The target is KdsC, the 3-deoxy-D-manno-octulosonate 8-phosphate phosphatase of Gammaproteobacteria. The site considered here is a patch where its N-terminus lies alongside several helices, their adjoining loops and part of a strand.

Target sequence: MINKIRDIKLIGFDVDGVFTDGKIYISEEGKESKVFHTQDGQGIRQLIDHGIKILVISGRDSTATKKRMQELGITDFFLGCREKKPIFQKKVSEYNFTLSDCAFVGDDMSDKDILEIVGFPIAVSNARESIKKICAYTTKNSGGNGAIREITDLIINQK

Starting binder, a helical minibinder of 86 residues: RLEKYRPEIYRLMRKVARAYEEGKDLDEALKELKEFFRKYMPELEKDWREIFRIMDEFVAKKGYESSIFAPMRKAFYEALDEYEEQ

Predicted structure:
């Protein structure tokens, strides 16, 4: 399976628990802070440079996430989503790709219906066991701690 | 080119879908599907995206639940991994 991942055209990501470790810092004033990993950011830039389409879908509407996506040059990001699958399928269709052209990286049950249909379902090491069971690959690194860079290296830096 | 395999892939996928709809154990139908993938893997792996496209079309056009795709995809990857280990 891993030798086939280099041929994907689109990769989708959850945010919380994937770009981050899943923790959210909330002040008494309700301001949110998140921690992102710099090596993941470099991996994202390498995907963009190689023409791979990136799609980010999150159930949480977060200004911190928006700023990070803009900083990385990700244009296809959708925050505050009740259901992720319809957005994912719409974008795949707009690019004229099939689900076999696509990977998705998730950690929790909100990702399950996408992970059930993509060609390359990927779980981060901190994902729930039920999510890992339906995925073709589970990262060694956890979300927010290099999981995305591990995946981007598999796609870009083949052996 | 892999279109010659479409009728058999559809037949095997119908067996999985029927077992699912009847509330029966899927293991025998999935085993038969995996054995087919393993038998023809030298040709199938060269255009593996077409196999997944055929499977996706089956699920969408026949009105089956998308959850049935995951075990069939797993059967393909298991057959592929076994082929690559030889």
């Amino acid at each position: 399976m891993i030798n086939k991942i280099r041929d994907i055209k689109l990769i989708g990501f959850d945010v919380d628990g994937v770009f981050t470790d899943g923790k959210i810092y909330i002040s008494e004033e309700g301001k949110e802070s998140k921690v992102f990993h710099t090596q993941d950011g470099q991996g994202i830039r390498q995907l963009i440079d190689h023409g791979i389409k990136i799609l980010v879908i999150s159930g949480r509407d977060s200004t911190a996430t928006k700023k990070r996506m803009q900083e990385l040059g990700i244009t296809d990001f959708f925050l505050g989503c009740r259901e992720k699958k319809p957005i994912f399928q719409k974008k795949v269709s707009e690019y004229n790709f099939t689900l076999s052209d696509c990977a998705f990286v998730g950690d929790d049950m909100s990702d399950k219906d996408i992970l059930e249909i993509v060609g390359f379902p990927i779980a981060v090491s901190n994902a729930r066991e039920s999510i890992k069971k339906i995925c073709a690959y589970t990262t060694k690194n956890s979300g927010g701690n290099g999981a995305i860079r591990e995946i981007t290296d598999l796609i870009i830096n083949q052996k | 080119r892999l279109e010659k395999y479409r009728p058999e892939i559809y037949r095997l996928m119908r067996k999985v879908a029927r077992a699912y709809e009847e509330g029966k154990d899927l293991d025998e139908a999935l085993k038969e599907l995996k054995e087919f993938f393993r038998k023809y893997m030298p040709e199938l792996e060269k255009d593996w995206r077409e196999i997944f496209r055929i499977m996706d079309e089956f699920v969408a056009k026949k009105g089956y639940e998308s959850s049935i795709f995951a075990p069939m995809r797993k059967a393909f990857y298991e057959a592929l991994d076994e082929y690559e280990e030889q």

On the target, Met1, Lys4 and Asp7 form the N-terminal part of the site. The rest includes Lys85, the stretch from Thr98 to Asp101, the stretch from Glu116 to Phe120, and Ala136. The binder faces this surface mainly with its third and fourth helices.

All structures and effects on binding described here are computed predictions, not measurements. Each variant is made from, and compared with, the best design so far, called the template.

## Variant 1: R49N

R49N is expected to weaken binding. In the template, Arg49 on the binder's third helix forms a salt bridge with target Asp101, and it both rests against target Asp7 and hydrogen bonds to its backbone. Asparagine is shorter and neutral, so it probably cannot link these two parts of the site. The variant has no reliable bound pose, which leaves its new contacts unknown, and the starting design remains the template.

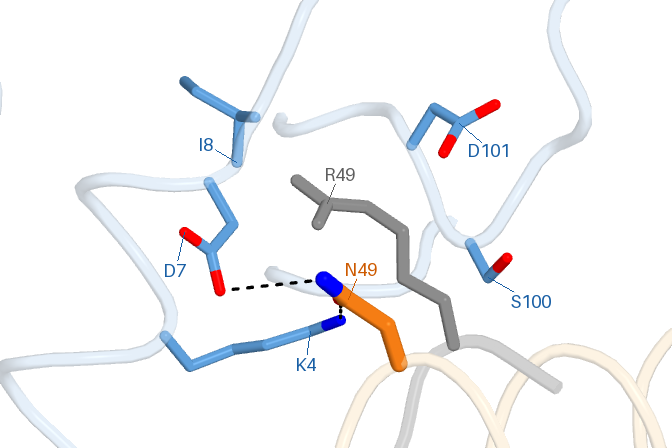
R49N near target Asp7 and Asp101, with the old side chain in gray, the new one in orange and target residues in blue. Each close-up shows one of several predicted models, with close polar atoms joined by dashes; some don't hold up in repeat predictions, and the text doesn't count them.

## Variant 2: R49Y

According to the structural model, R49Y decreases binding to the target. Tyrosine reaches farther than asparagine and can donate a hydrogen bond, but it cannot replace the salt bridge to target Asp101. The binder's placement is again uncertain. Size and polarity alone appear insufficient here, and Arg49 stays.

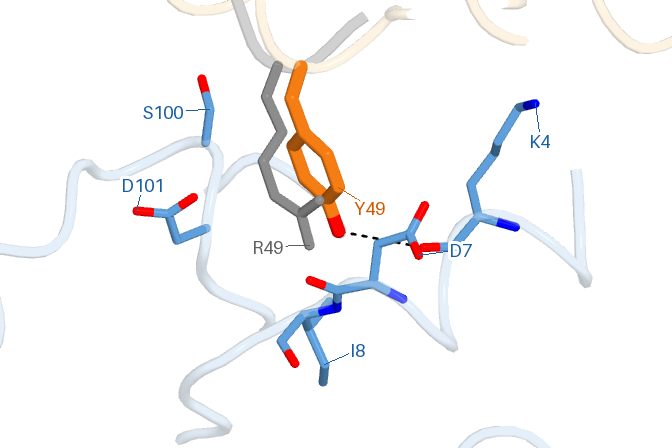
R49Y beside target Asp7, Ser100 and Asp101.

## Variant 3: R73H

R73H may render the binder less potent than the template in predicted binding. Arg73, on the binder's fourth helix, hydrogen bonds to the backbone of target Leu115, Glu116, Val118 and Ile134. Its guanidinium group can serve several carbonyl oxygens at once, whereas histidine has less reach and fewer donors. Losing that network is the likely cost, although no trustworthy pose is available to confirm it. The mutation is dropped.

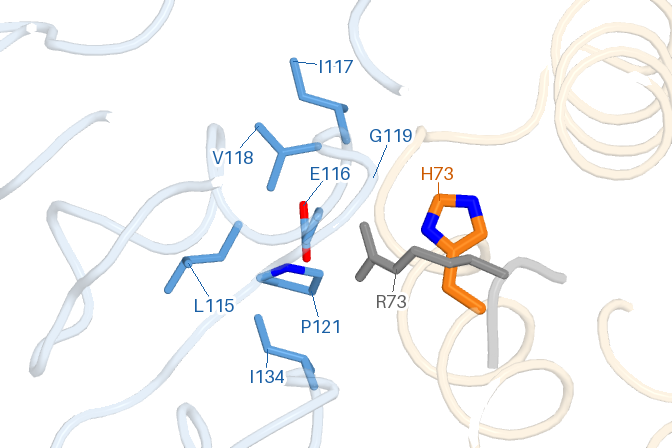
R73H with target Leu115, Glu116, Val118 and Ile134.

## Variant 4: L80Y

Looking at L80Y, the predicted binding verdict is neutral. Leu80 on the binder's fourth helix lies against target Lys4. Tyrosine keeps that contact, reaches target Met1 and hydrogen bonds to target Asn3, while binder Trp48 and Phe52 also pick up contacts with Met1. Added contacts need not bring a net gain, perhaps because polar groups at the surface are already well served by water. The template keeps Leu80.

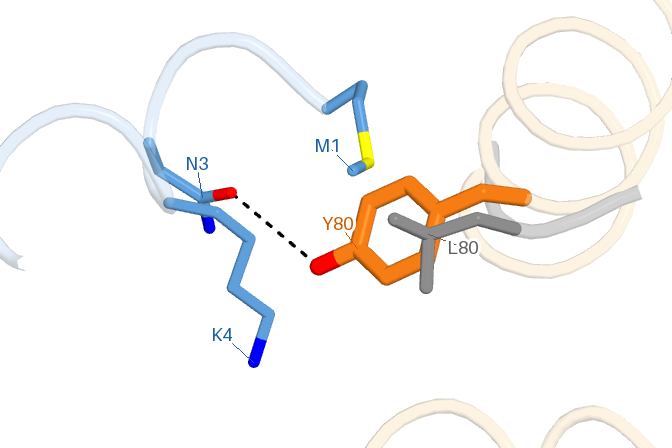
L80Y next to target Met1, Asn3 and Lys4.

## Variant 5: E45D

E45D is expected to improve binding. Glu45 on the binder's second helix meets target Lys4 through a salt bridge and a backbone hydrogen bond. Aspartate retains the salt bridge without the hydrogen bond, and elsewhere binder Arg73 settles against target Glu116. A shorter acid may give up less flexibility when it pairs with the lysine, but the contacts do not clearly explain the gain. E45D enters the template.

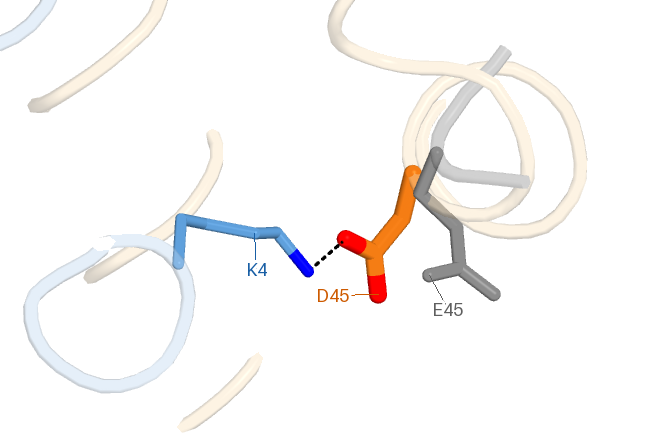
E45D facing target Lys4.

## Variant 6: Y77W

According to the structural model, Y77W greatly increases binding to the target. Tyr77 on the binder's fourth helix sits against target Met1, Pro121 and Ala136 and hydrogen bonds to the backbone of Gly119. Tryptophan gives up Pro121, keeps the other interactions and adds target Lys4 and Phe120.

The indole seems to suit this spot because it offers a broader nonpolar face while still carrying a hydrogen bond donor. Nearby, binder Trp48 gains a hydrogen bond to target Asp7 and binder Asp45 gains a backbone hydrogen bond with target Lys4, though binder Phe52 loses contact with target Ser100. Y77W is carried forward alongside E45D.

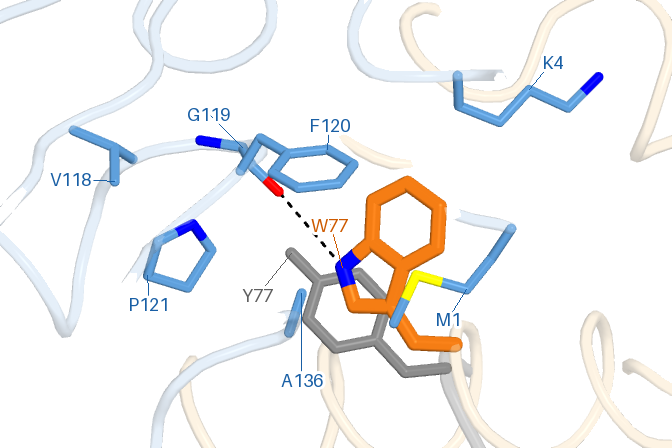
Y77W among target Met1, Lys4, Gly119, Phe120 and Ala136.

## Variant 7: D56F+R73H

D56F+R73H may leave the binder far less potent than the template in modelled binding. Asp56 on the binder's third helix only grazes target Leu99, while binder Arg73 holds its network of bonds to the target backbone. No dependable complex emerges. R73H is already unfavorable alone in the starting design and probably contributes here, but the share due to the new phenylalanine is unknown. Neither mutation is kept.

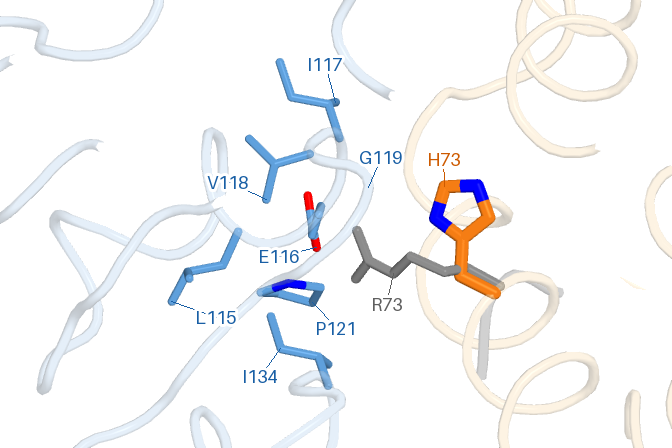
R73H near target Leu115, Glu116, Val118 and Ile134, with the variant laid onto the template's pose.

## Variant 8: R14K+R49D

For R14K+R49D, the predicted binding verdict is strongly unfavorable. Arg14 on the binder's first helix has no lasting contact with the target, and lysine preserves its charge. R49D reverses the charge facing target Asp7 and Asp101. Repulsion there is a plausible cause, even with target Lys9 close by, but the pose is unresolved and the two mutations are not tested separately. The template is unchanged.

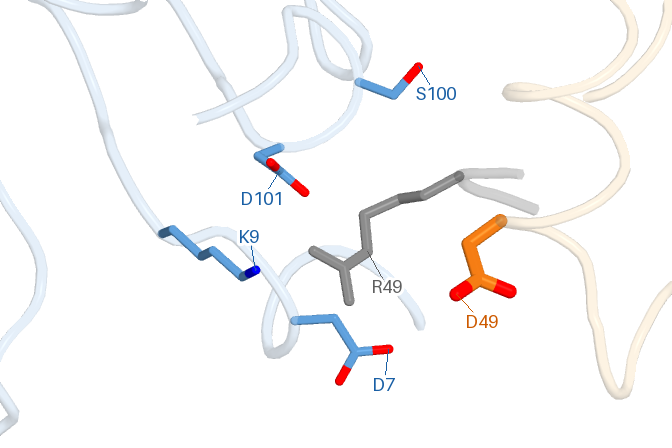
R49D with target Asp7, Lys9, Ser100 and Asp101.

## Variant 9: F52E

F52E is expected to weaken binding severely. Phe52 on the binder's third helix lies over target Gly119. Glycine has no side chain, so it leaves backbone exposed for a flat ring to cover. Glutamate would remove that cover and put a charge where it may be poorly hydrated. The variant cannot be placed with confidence and is set aside.

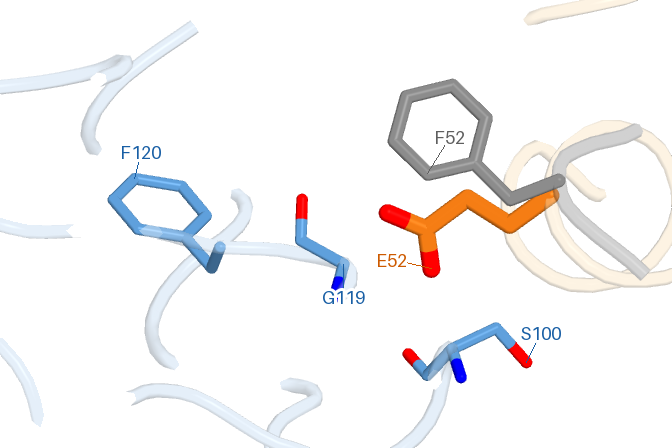
F52E near target Ser100, Gly119 and Phe120, with the variant superimposed on the template's pose.

## Variant 10: F52Q

According to the structural model, F52Q sharply decreases binding to the target. Glutamine resembles glutamate in shape but is neutral, and it too yields no convincing pose. Charge alone therefore cannot account for both results. The loss of the nonpolar ring over target Gly119 is the likelier common cause, and binder Phe52 is retained.

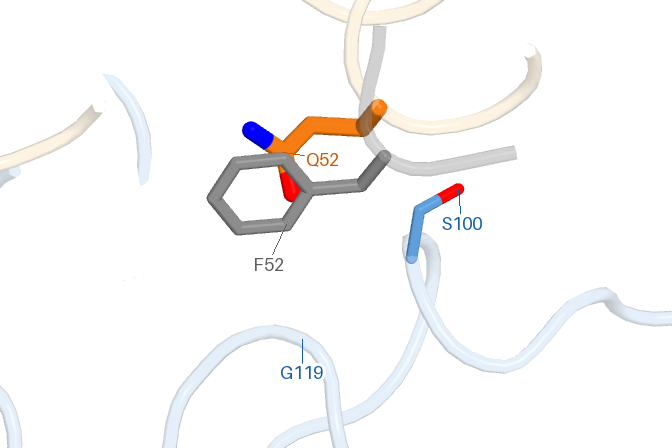
F52Q beside target Ser100 and Gly119.

## Variant 11: S66D+F69L

S66D+F69L may render the binder much more potent than the template in predicted binding. Both positions are on the binder's fourth helix. Ser66 only brushes target Lys85, Glu116 and Ile117, whereas aspartate forms a salt bridge with Lys85 and rests against Ile117. At binder position 69, leucine preserves the contact that phenylalanine makes with target Ile117. Binder Ala70 also gains a hydrogen bond between its own backbone and that of target Glu116.

A new charge pair and a smaller hydrophobic neighbor may together seat the helix better, but neither mutation can be credited alone. Both join E45D and Y77W in the template.

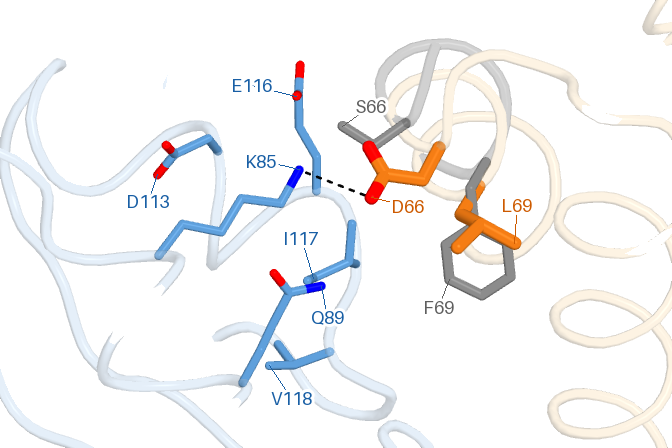
S66D+F69L with target Lys85, Glu116 and Ile117.

## Variant 12: L69T+D81N

Looking at L69T+D81N, the computed binding verdict is very unfavorable. On the binder's fourth helix, the shorter, more polar Thr69 loses leucine's contact with target Ile117. Binder Asn81 keeps aspartate's hydrogen bond to the backbone of target Met1 but no longer lies closely against that residue. Other contacts shift too, with binder Trp48 leaving target Asp7 and gaining Phe120. Lost hydrophobic contact, lost charge or both could be responsible, and the pair is discarded.

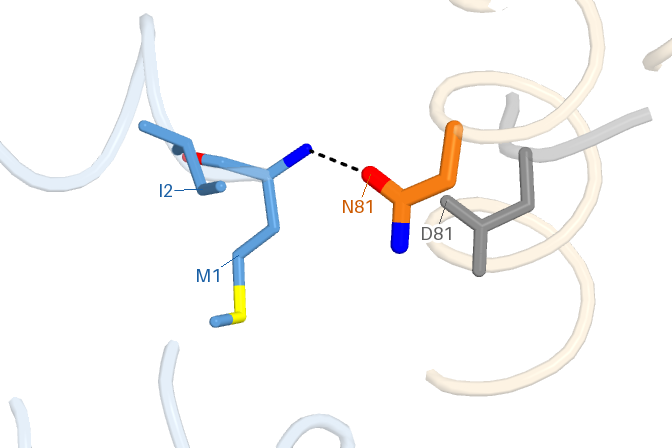
D81N next to target Met1 and Ile2.

## Variant 13: R53N

R53N is expected to weaken binding. Arg53 on the binder's third helix leans on target Thr98, while the shorter asparagine only skims Thr98 and Ser100. Binder Trp48 also trades its contacts with target Asp7 and Gly119 for Ser100 and Phe120. The long arginine may thus help set how this helix lies on the target. It stays in the template.

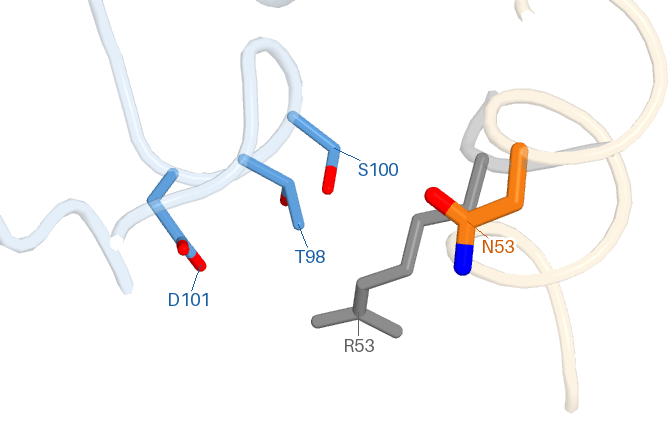
R53N near target Thr98, Ser100 and Asp101.

## Variant 14: K46G

According to the structural model, K46G greatly decreases binding to the target. Binder Lys46 sits in the loop between the second and third helices, and both it and the glycine make only marginal contact with target Lys4. Binder Arg73 loses its close fit against target Val118, but the contacts do little to explain so large an effect. Glycine might loosen the turn that positions the neighboring helices. The mutation is not adopted.

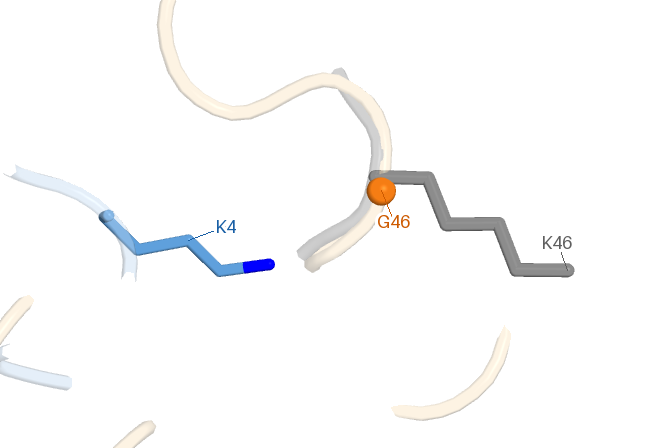
K46G beside target Lys4.

## Variant 15: F52W+R53Q

F52W+R53Q may make the binder far less potent than the template in modelled binding. Binder Trp52 still covers target Gly119 and also reaches Ser100, but binder Gln53 loses the contact with target Thr98. As with R53N, binder Trp48 lets go of target Asp7 and Gly119. That resemblance suggests that removing Arg53 contributes, while any added cost of the bulkier ring remains unresolved. Neither change is carried forward.

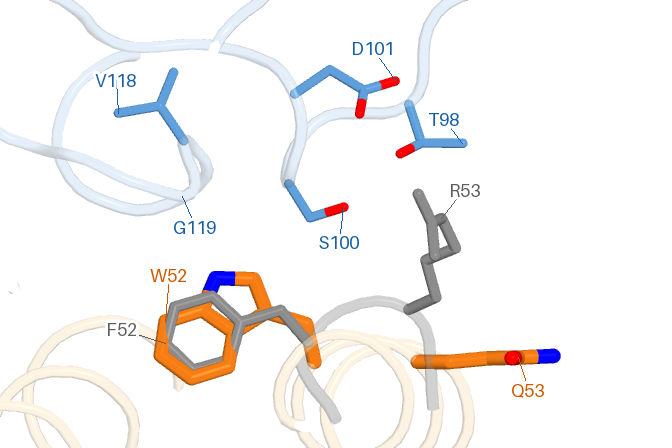
F52W+R53Q with target Thr98, Ser100 and Gly119.

## Variant 16: R49F+R73E

For R49F+R73E, the predicted binding verdict is heavily unfavorable. Phenylalanine at binder position 49 cannot form the salt bridge to target Asp101. In the current template, binder Arg73 hydrogen bonds to the backbone of target Ile117 and Val118, and glutamate has no side-chain donor to offer them. The bound arrangement is uncertain, but the result agrees with the single mutations at both positions. Both arginines remain.

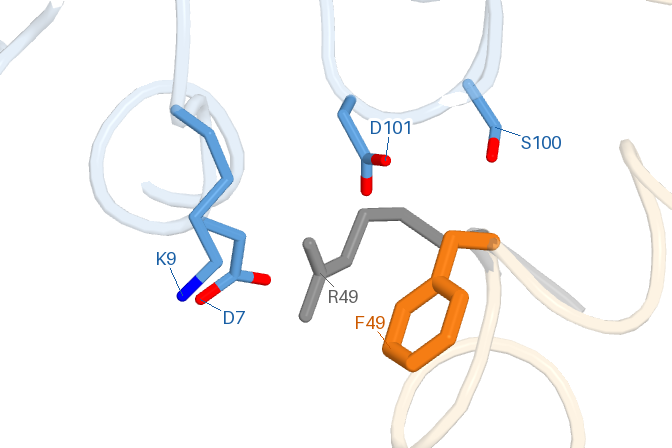
R49F near target Asp7, Lys9 and Asp101, with the variant overlaid on the template's pose.

## Variant 17: A70K

A70K is expected to weaken binding greatly. Ala70 on the binder's fourth helix sits against target Glu116, close enough for their backbones to hydrogen bond. A lysine near a glutamate might seem attractive, but a salt bridge needs room as well as opposite charges. Crowding is a reasonable explanation, though the variant gives no reliable pose in which to check it. The template keeps Ala70.

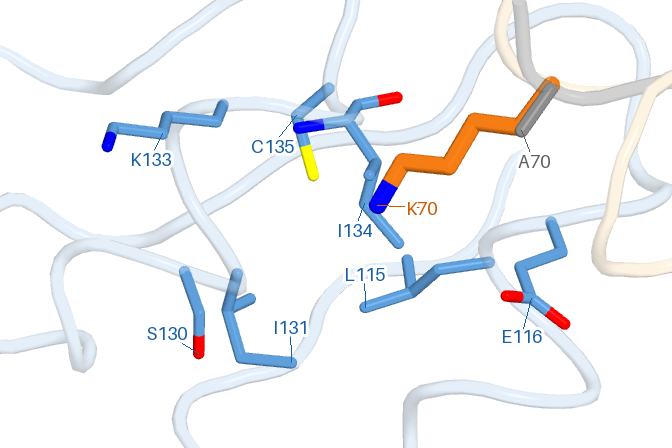
A70K near target Glu116, Lys133 and Ile134, with the variant laid onto the template's pose.

## Variant 18: R53E+E84D

According to the structural model, R53E+E84D strongly decreases binding to the target. Binder Glu53 hardly reaches target Thr98, and binder Trp48 again loses target Asp7 and Gly119. Near the end of the binder's fourth helix, shortening Glu84 to aspartate removes a hydrogen bond to the backbone of target Met1. Both positions appear to lose useful reach, though their shares cannot be separated. The template stands.

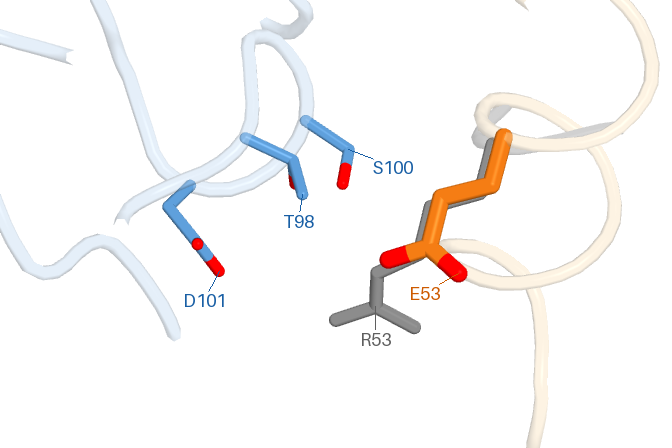
R53E beside target Thr98, Ser100 and Asp101.

## What this target wants from a binder

The best design is variant 11, which carries E45D+S66D+F69L+Y77W. It is predicted to bind far better than the starting design, and its interface is modelled with confidence.

Final sequence: RLEKYRPEIYRLMRKVARAYEEGKDLDEALKELKEFFRKYMPELDKDWREIFRIMDEFVAKKGYEDSILAPMRKAFWEALDEYEEQ

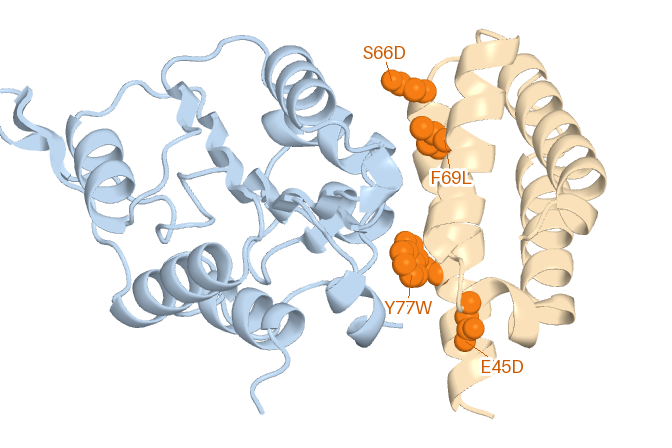
The whole final complex, with the target in pale blue, the binder in pale orange and the side chains that differ from the start as orange spheres.

The predictions favor arginine at binder positions 49 and 73, the first linking target Asp7 and Asp101 and the second bonding to the target backbone around Val118. They also favor binder Arg53 against target Thr98. Every variant that replaces one of these arginines has weaker predicted binding.

For nonpolar contact, the favored binder has Trp77 spanning target Met1, Lys4, Phe120 and Ala136, and Phe52 covering target Gly119. Binder Trp48 also lies in the interface, although it is never mutated. At binder position 69, a hydrophobic side chain long enough to reach target Ile117 appears preferable, with leucine favored in combination with binder Asp66, which pairs with target Lys85. Near the target's N-terminus, the preferred design places Asp45 by target Lys4 and keeps its own Asp81 and Glu84 within bonding distance of the backbone of target Met1.

The predictions argue against glutamate or glutamine in place of binder Phe52, a long side chain such as lysine in place of binder Ala70, and glycine at binder loop position 46. They also give no reason to enlarge binder Leu80 to tyrosine merely to add contacts.